Designing a minibinder against 5-oxoprolinase subunit PxpA

The target is PxpA from an Acidobacteriota bacterium, possibly one domain of it: MIDLSADLGEGAPDEPEIWPLITSANVACGGHYGDADSMTHAVDRANDLGVRIGAHPSYPDRANFGRKSMSMPPESLRATLIEQIAALFDIAGKLHHVKPHGALYNDAHKDRALADIVIDAIRAIDDTLPIVCSDRSQMAAAARDAGTPVIREAFADRRYNADGSLVARSEPNSLLGVDEAATQAAMLANEGAVIARDGSRISIPFDTICVHADMEHAVERLRAIRRVV

The starting binder has 76 residues: RRRRRNKRIIVRRKKYDDDRVSVVAVEIDPDKWYVAVRIGDKVFFKEMSDEEFEELLEKGELEEYLEKMFKKLLKQ

Co-folded model of the target and the binder:
């Protein structure tokens, strides 16, 4: 079975319907959203359903939901990431992986120094914990250099550019409709590839397929994806 | 020491006024503890030697130390 993942514990109204459709959860752990109560609820749901639990740490900016880049001293960023991951670890007893959220994910994709901070924070908790990131990212490079396992992430519900990057969320048609997302998921599952915005076929190596729970029609999209992967 | 020794992690959560406060102490390297305190969006941290940390823990003073840090960080 292909691993299907979603960012959860984020207060989205559709989350109760998302939980039974996925195999891995990236659980908000107090940076951009969440607290001990929300994390406990998420851990209980995951354990009941056999869903893998990973930490979803962020820049510590609730007001912007972790989606605004922050210029932080490296030691401060390291400290908040350790605190967030540890908070969920304490509740769960065990974590399967770590996936950064929002602006941190995107910034560390391109910036090796930030990627190193993320990997260092993970390793401070447990050096066997994998990072979830794009195969093409600086996080994957930093993880491989440090000996941290990598879980490669692809997206069923986002449009790709020919260079393997995602079309920006602000652009029209950046989010795939229900049928198109299912087609992309099937192509990922069967061929490890997608059709980019310019019509070219590009290779996207992956270990997990992410579907965004907080987007319009998320449940319908995820159900359609489940039928074909 | 590869994968043979679990790191110790201590987490305390308290509510001061309307702010949620978390304190995390994580054992790093053989000689050090990383103590991080988060209040809302702000995080403060302190490295402590193993000797200093264990002394507080052995004397039962760890909670009092962390509480003083919380109060200091919460007040203007």
């Amino acid at each position: 079975m292909i691993d299907l993942s979603a960012d959860l514990g984020e207060g989205a109204p559709d989350e109760p319907e998302i939980w039974p459709l996925i195999t891995s959860a990236n659980v908000a752990c107090g940076g951009h959203y969440g607290d001990a109560d929300s994390m406990t609820h998420a851990v209980d749901r995951a354990n009941d359903l056999g869903v893998r639990i990973g930490a979803h740490p962020s820049y510590p900016d609730r007001a912007n939901f972790g989606r605004k880049s922050m210029s932080m001293p490296p030691e401060s960023l390291r400290a908040t990431l350790i605190e967030q991951i540890a908070a969920l670890f304490d509740i769960a007893g065990k974590l399967h992986h770590v996936k950064p959220h929002g602006a941190l994910y995107n910034d560390a994709h391109k910036d090796r120094a930030l990627a190193d901070i993320v990997i260092d924070a993970i390793r401070a908790i447990d050096d066997t914990l994998p990072i979830v990131c794009s195969d093409r990212s600086q996080m994957a490079a930093a993880a491989r250099d440090a000996g941290t396992p990598v879980i490669r992430e692809a997206f069923a519900d986002r449009r790709y550019n020919a260079d393997g990057s995602l079309v920006a969320r602000s652009e029209p048609n950046s989010l795939l409709g229900v049928d198109e997302a299912a087609t992309q998921a099937a192509m990922l599952a069967n061929e490890g590839a997608v059709i980019a915005r310019d019509g070219s076929r590009i290779s996207i190596p992956f270990d997990t397929i992410c579907v965004h729970a907080d987007m319009e029609h998320a449940v319908e999209r995820l159900r359609a994806i489940r039928r074909v992967v | 020491r590869r994968r043979r020794r679990n790191k110790r992690i201590i987490v305390r959560r308290k509510k001061y006024d309307d702010d949620r406060v978390s304190v995390v102490a994580v054992e790093i390297d053989p000689d050090k503890w990383y103590v991080a305190v988060r209040i809302g969006d702000k995080v403060f941290f302190k490295e402590m030697s193993d000797e200093e940390f264990e002394e507080l823990l052995e004397k039962g003073e760890l909670e009092e130390y962390l509480e003083k840090m919380f109060k200091k960080l919460l007040k203007q």

The site lies mostly on target helices, with nonpolar Ala79, Ile82, Ala86, Phe89, Ile91 and Ile125 set among acidic Glu83 and Asp90. Loops bearing Gly30, Asp35 and Pro60 to Arg62 complete it. The binder meets this surface with four strands and nearby loops.

All structures here are computed, and each change in binding is a model's judgment of the interface, never a measurement. Mutations are always in the binder, and each design is compared with the template, the best design so far, beginning with the starting sequence.

1. What do Arg4→Asn, Ser22→Thr and Val43→Leu do? Prediction: the design comes out ahead and becomes the template. On strand 4, Leu43 keeps valine's contacts with target Ala79 and Thr80 and also reaches Glu83, so its extra length may fill the space better. Thr22, on strand 2, gives up serine's hydrogen bond to that glutamate, while loop position 4 stays clear of the target. Binder Arg38 moves its hydrogen bond from the target's Gly30 backbone to Thr80. No mutation can take sole credit.

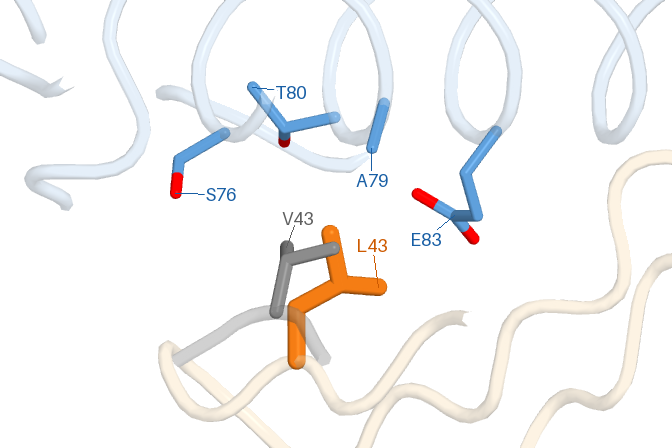
Val43→Leu beside target Ala79, Thr80 and Glu83, with the old side chain gray, the new one orange and target residues blue. Throughout, dashed lines are the polar contacts of just the one model drawn; the description keeps to bonds found in a majority of the models.

2. How does the binder fare with Ile9→Tyr, Val11→Lys and Arg38→Ser? Prediction: it ranks far worse, and the model cannot place it reliably. In the template, strand 1 sets Ile9 against target Phe89 and Ile125, and Val11 against Asp90. Larger side chains may crowd both spots. On strand 3, serine cannot replace Arg38's salt bridge to target Glu83.

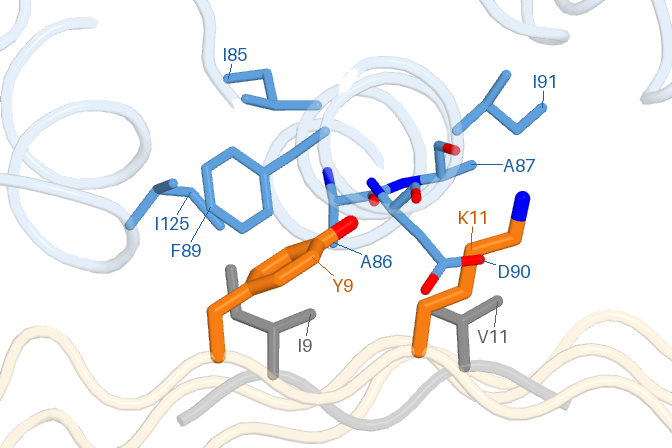
Ile9→Tyr and Val11→Lys overlaid on the template's pose, near target Phe89, Asp90 and Ile125.

3. What about Val11→Arg with Val24→Met? Prediction: this is a much poorer predicted binder, with an uncertain placement. Val11 rests on target Asp90, and Val24, on strand 2, lies against target Glu83 and Ala86. Arginine could in principle pair with the aspartate, but long side chains may not fit where the sheet lies close to the helix.

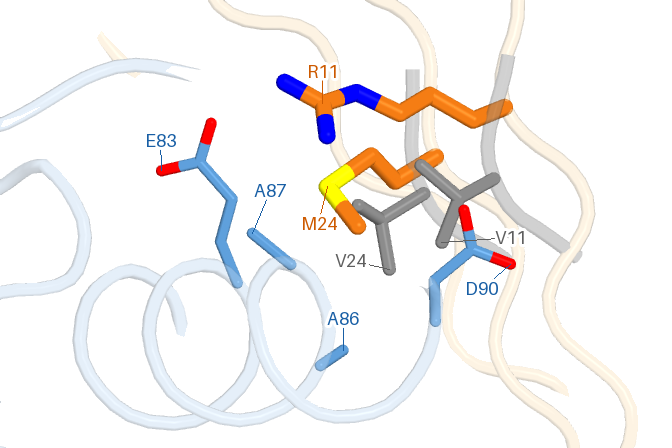
Val24→Met and Val11→Arg near target Glu83, Ala86 and Asp90.

4. What follows from Arg13→Phe, Arg20→His and Phe44→Leu? Prediction: the design scores far above the template and replaces it. On strand 1, Arg13 had a salt bridge to target Asp90 and a hydrogen bond to the Ala87 backbone. Phe13 forfeits both and settles against target Ala36, Ala87 and Ile91, a nonpolar patch that plausibly suits a ring. On strand 2, His20 hydrogen-bonds to target Asp35, which arginine only grazed. Position 44 makes no lasting contact, and binder Arg38 returns from target Thr80 to Gly30. The gain belongs to the set.

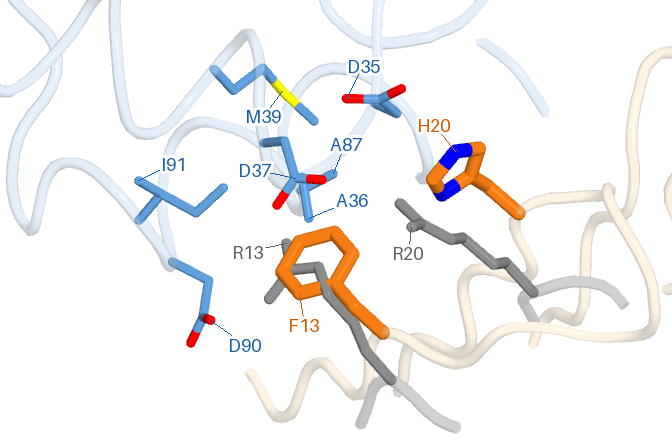
Arg13→Phe and Arg20→His with target Asp35, Ala36, Ala87, Asp90 and Ile91.

5. Where do Arg3→Asn and Val11→Thr leave the design? Prediction: it ranks about level, so the template stays. Loop position 3 is free of the target either way. Thr11, similar to valine in shape, adds a hydrogen bond to target Asp90 but loses contact with Ala86, while binder Ile9 exchanges target Ile125 for Ala86 and Asp90. Gains and losses may simply cancel.

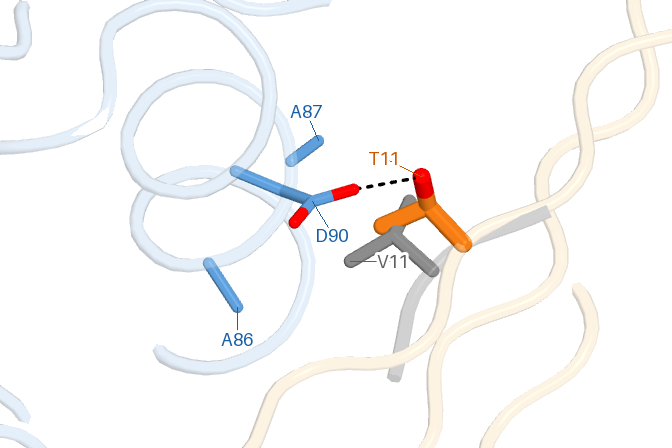
Val11→Thr beside target Ala86, Ala87 and Asp90.

6. And Arg3→Glu, Ile9→Thr and His20→Asn? Prediction: the design is far less likely to bind, by the model, which finds no dependable arrangement. Threonine offers less nonpolar surface than Ile9 presents to target Phe89 and Ile125, and asparagine may not reproduce His20's hydrogen bond to target Asp35. Arg3 has no lasting contact to lose.

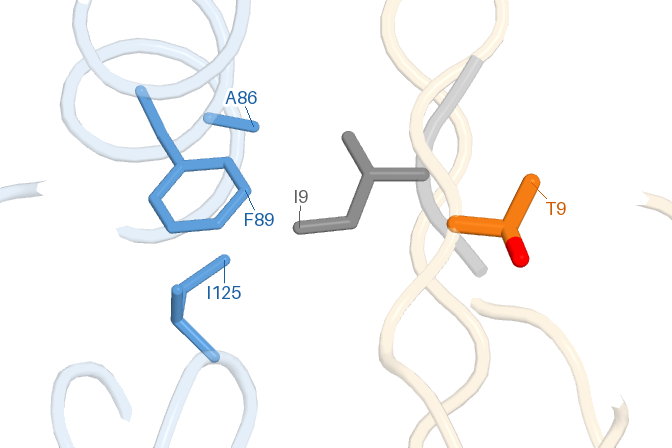
Ile9→Thr overlaid on the template's pose, near target Ala86, Phe89 and Ile125.

7. What is the effect of Arg38→Leu with Leu43→Met? Prediction: the design falls far behind, and its position is unresolved. Arg38 links the target's Gly30 backbone to Glu83 through a hydrogen bond and a salt bridge, neither of which a leucine side chain can make. That seems the likelier cost, although flexible methionine may also fit target Ala79 and Thr80 less well than Leu43.

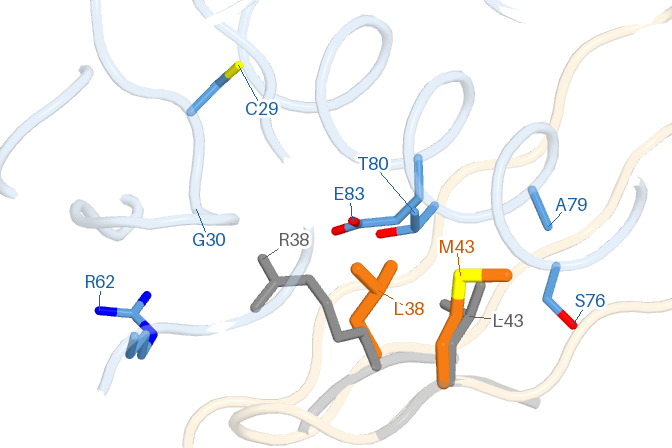
Leu43→Met and Arg38→Leu overlaid on the template's pose, near target Gly30, Ala79, Thr80 and Glu83.

8. How do Arg38→His, Asp41→Phe and Phe45→Ile compare? Prediction: they rank far worse, leaving no trustworthy complex. Histidine is shorter than arginine and mostly neutral, so probably a weak partner for target Glu83. Loop residue Asp41 touches target Pro60 and hydrogen-bonds to the Arg62 backbone, which a phenyl ring cannot do. On strand 4, isoleucine may cover less of target Glu75, Ser76 and Ala79 than Phe45 does.

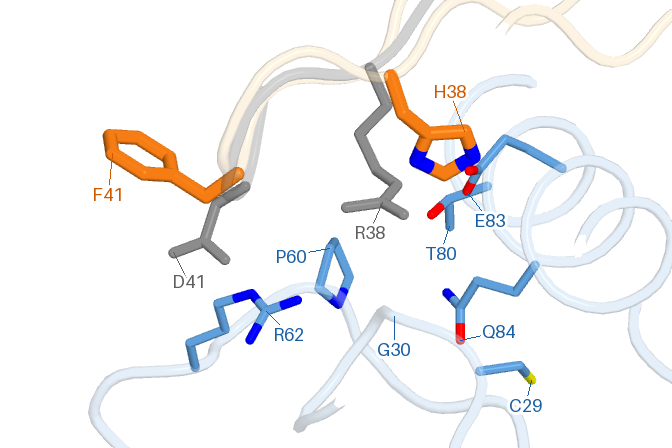
Arg38→His and Asp41→Phe overlaid on the template's pose, near target Gly30, Pro60, Arg62 and Glu83.

9. What happens with Val24→Glu and Leu43→Lys? Prediction: the design scores far below the template and cannot be positioned with confidence. Both original residues lie against target Glu83. Glutamate would bring a like charge beside it. Lysine brings the opposite charge, but might be partly buried against target Ala79 and Thr80, at the cost of shedding water.

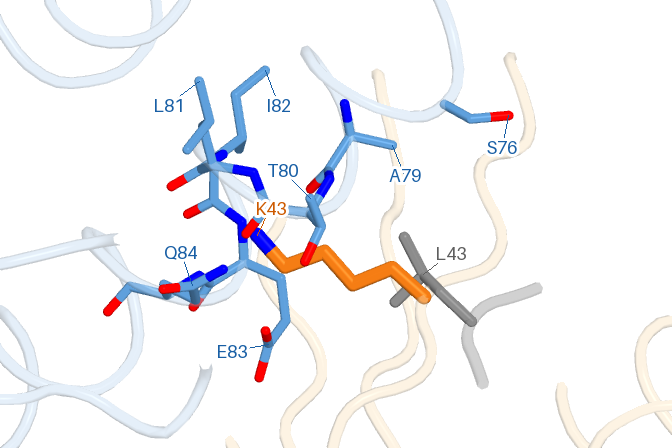
Leu43→Lys overlaid on the template's pose, near target Ala79, Thr80 and Glu83.

10. What do Val11→Lys, Thr22→Trp and Asp41→Trp bring? Prediction: a far poorer predicted binder, whose placement is unclear. Each mutation enlarges a small contact residue: Val11 at target Ala86 and Asp90, Thr22 at Glu83, and Asp41 at the target's Pro60 loop. Crowding is a reasonable guess, though its source cannot be singled out.

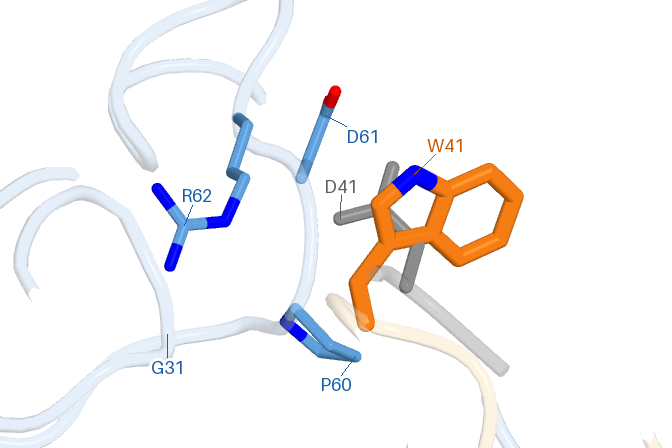
Asp41→Trp overlaid on the template's pose, near target Pro60, Asp61 and Arg62.

11. How does the model judge Arg3→Asp with Val26→Glu? Prediction: the design comes out far behind, without a settled position. Val26, on strand 2, nestles against target Ile82 and Ile125, where a carboxylate would probably be unwelcome. Arg3 makes no lasting contact, though reversing its charge could still matter near an acidic surface.

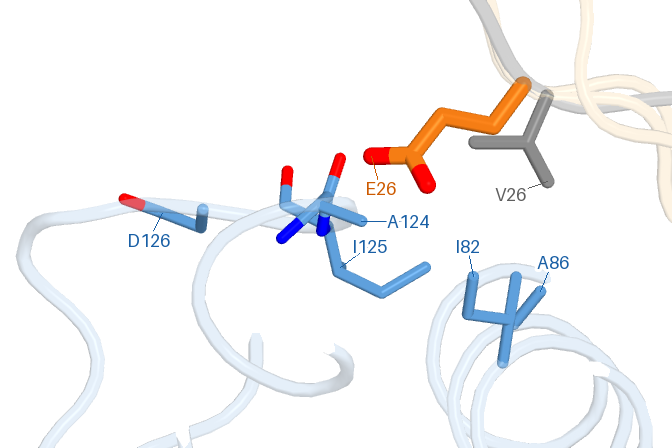
Val26→Glu overlaid on the template's pose, near target Ile82 and Ile125.

12. What about Ile9→Trp, Ile28→Tyr and Asp41→Phe? Prediction: this design ranks far worse, and its modelled complex is unreliable. Tryptophan may be too large for Ile9's place by target Phe89 and Ile125, and phenylalanine again removes Asp41's polar group. Ile28, on strand 2, only brushes target Arg78 and Ala124, so its contacts say little about tyrosine.

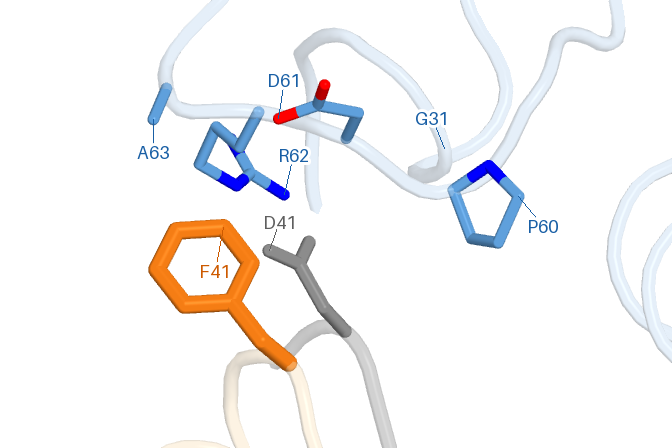
Asp41→Phe near target Pro60, Asp61 and Arg62.

13. What results from Arg5→Ser, Lys7→Val and Val11→Pro? Prediction: the design is much less likely to bind, by the model. The binder shifts on the target. Loop residue Lys7 hydrogen-bonded to the backbone of target Arg123 and Ala124, whereas Val7 lies against Ala86 and Phe89. Pro11 loses valine's contacts, and binder Ile9 leaves target Phe89 and Ile125. Position 5 stays uninvolved. Proline lacks a backbone NH and may distort strand 1, while losing lysine may free its end.

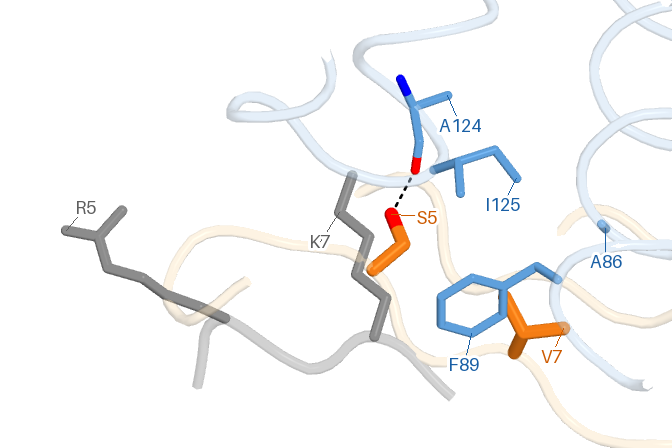
Lys7→Val and Arg5→Ser with target Ala86, Phe89, Ala124 and Ile125, the template overlaid on the new pose.

14. Where do Arg3→Asn, Val26→Arg and Glu27→Asp lead? Prediction: the design scores far below the template, with no credible placement. Asn3 was tolerated in design 5, and Glu27, on strand 2, hardly meets target Ala124. Suspicion therefore falls on Arg26: like glutamate before it, it puts a long, charged side chain where valine meets target Ile82 and Ile125.

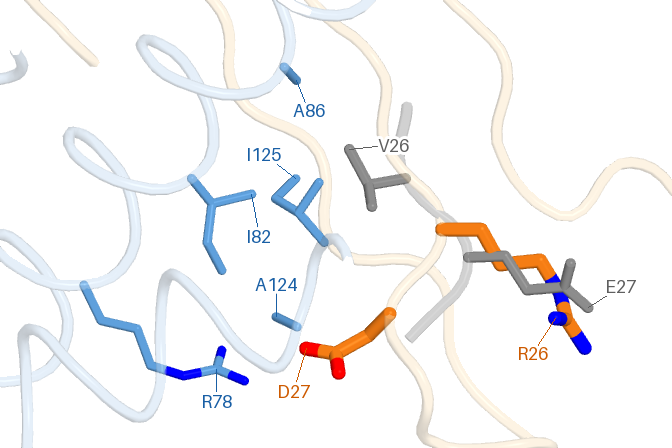
Val26→Arg and Glu27→Asp overlaid on the template's pose, near target Ile82, Ala124 and Ile125.

15. What does Val11→Thr do alongside Glu47→Gly? Prediction: the design comes out behind. Thr11 again hydrogen-bonds to target Asp90, while Gly47 loses the salt bridge from strand 4 to target Arg78. Binder Val26 also parts from target Ile82 and Ile125. Since design 5 carried Thr11 and held level, glycine is the likelier cause, through the missing charge or a looser strand.

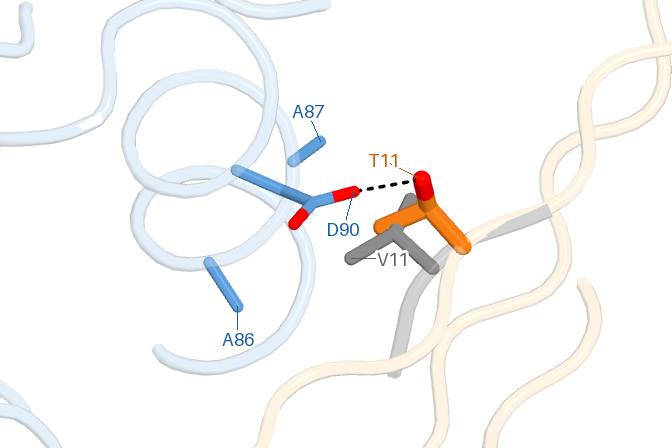
Val11→Thr next to target Ala86, Ala87 and Asp90.

16. How do Asp18→Gly and Tyr34→Leu fare? Prediction: the design is a better predicted binder and becomes the template. On strand 3, Leu34 touches target Ala79 and Ile82 just as tyrosine did, so an aromatic ring appears unnecessary. Loop position 18 stays off the target, and binder Val26 loses touch with target Ile125. These contacts do not explain the gain.

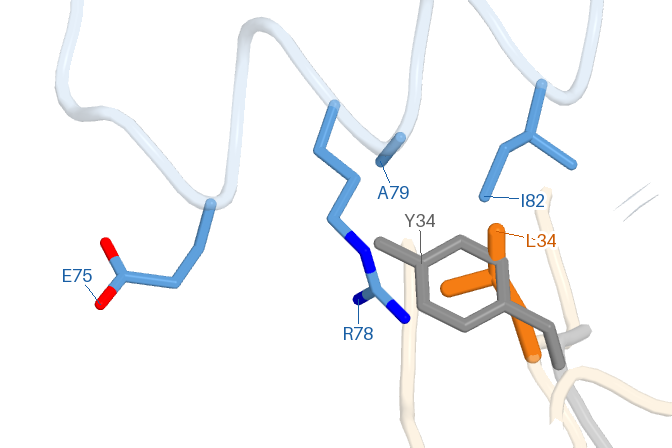
Tyr34→Leu beside target Ala79 and Ile82.

17. What comes of Phe13→Leu with Leu43→Trp? Prediction: the design ranks far worse, and the model is unsure where it sits. Leucine may cover target Ala36, Ala87 and Ile91 less fully than Phe13. Tryptophan may overfill Leu43's space against target Ala79, Thr80 and Glu83. Either could be responsible.

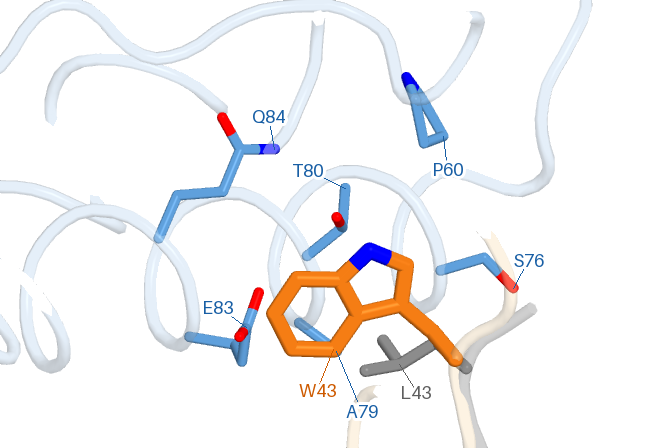
Leu43→Trp overlaid on the template's pose, near target Ala79, Thr80 and Glu83.

18. What do His20→Glu, Arg38→Ile and Asp41→Ser do? Prediction: the design comes out far behind, with its placement in doubt. Glutamate would face a like charge in target Asp35, histidine's hydrogen-bond partner. Isoleucine cannot supply Arg38's polar links to target Gly30 and Glu83. Serine removes a charge near target Asp61, but may not preserve Asp41's bond to the Arg62 backbone.

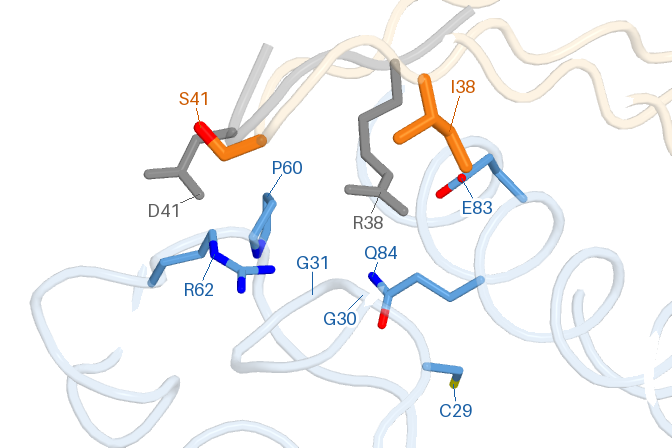
Arg38→Ile and Asp41→Ser overlaid on the template's pose, near target Gly30, Pro60, Arg62 and Glu83.

The best overall is design 16, which has a confidently modelled interface and is a far better predicted binder than the start. It carries Arg4→Asn, Arg13→Phe, Asp18→Gly, Arg20→His, Ser22→Thr, Tyr34→Leu, Val43→Leu and Phe44→Leu.

Its sequence is: RRRNRNKRIIVRFKKYDGDHVTVVAVEIDPDKWLVAVRIGDKLLFKEMSDEEFEELLEKGELEEYLEKMFKKLLKQ

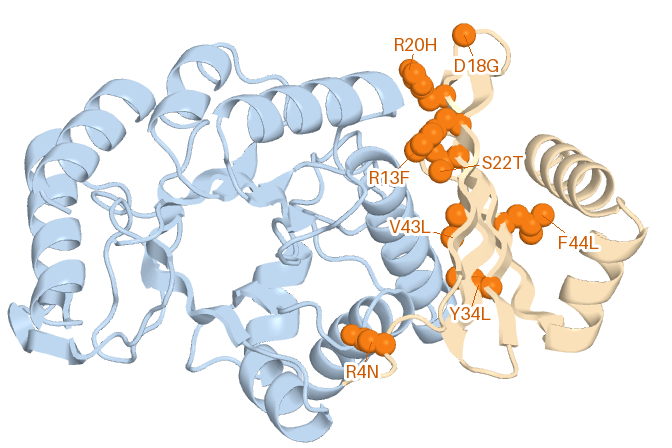
The whole final complex, with the target pale blue, the binder pale orange and side chains that differ from the start as orange spheres.

What does this target want? Because the mutations came in groups, each preference is an inference. The predictions favor a sheet of modest nonpolar side chains against the helices: Ile9 at target Phe89 and Ile125, Val11 at Ala86 and Asp90, Val24 at Glu83, Val26 at Ile82, and Leu34 and Leu43 around Ala79. Small, polar threonine serves at 22 and appears tolerated at 11. Rings suit binder position 13, over target Ala36, Ala87 and Ile91, and position 45, over Glu75, Ser76 and Ala79.

Around that surface, the predictions favor specific polar partners: Arg38 for target Gly30 and Glu83, His20 for Asp35, Glu47 for Arg78, Asp41 for the Arg62 backbone, and Lys7 for the backbone of Arg123 and Ala124. They argue against replacing Arg38, putting charges at 11, 24, 26 or 43, adding large rings at 9, 22, 41 or 43, and placing proline in strand 1.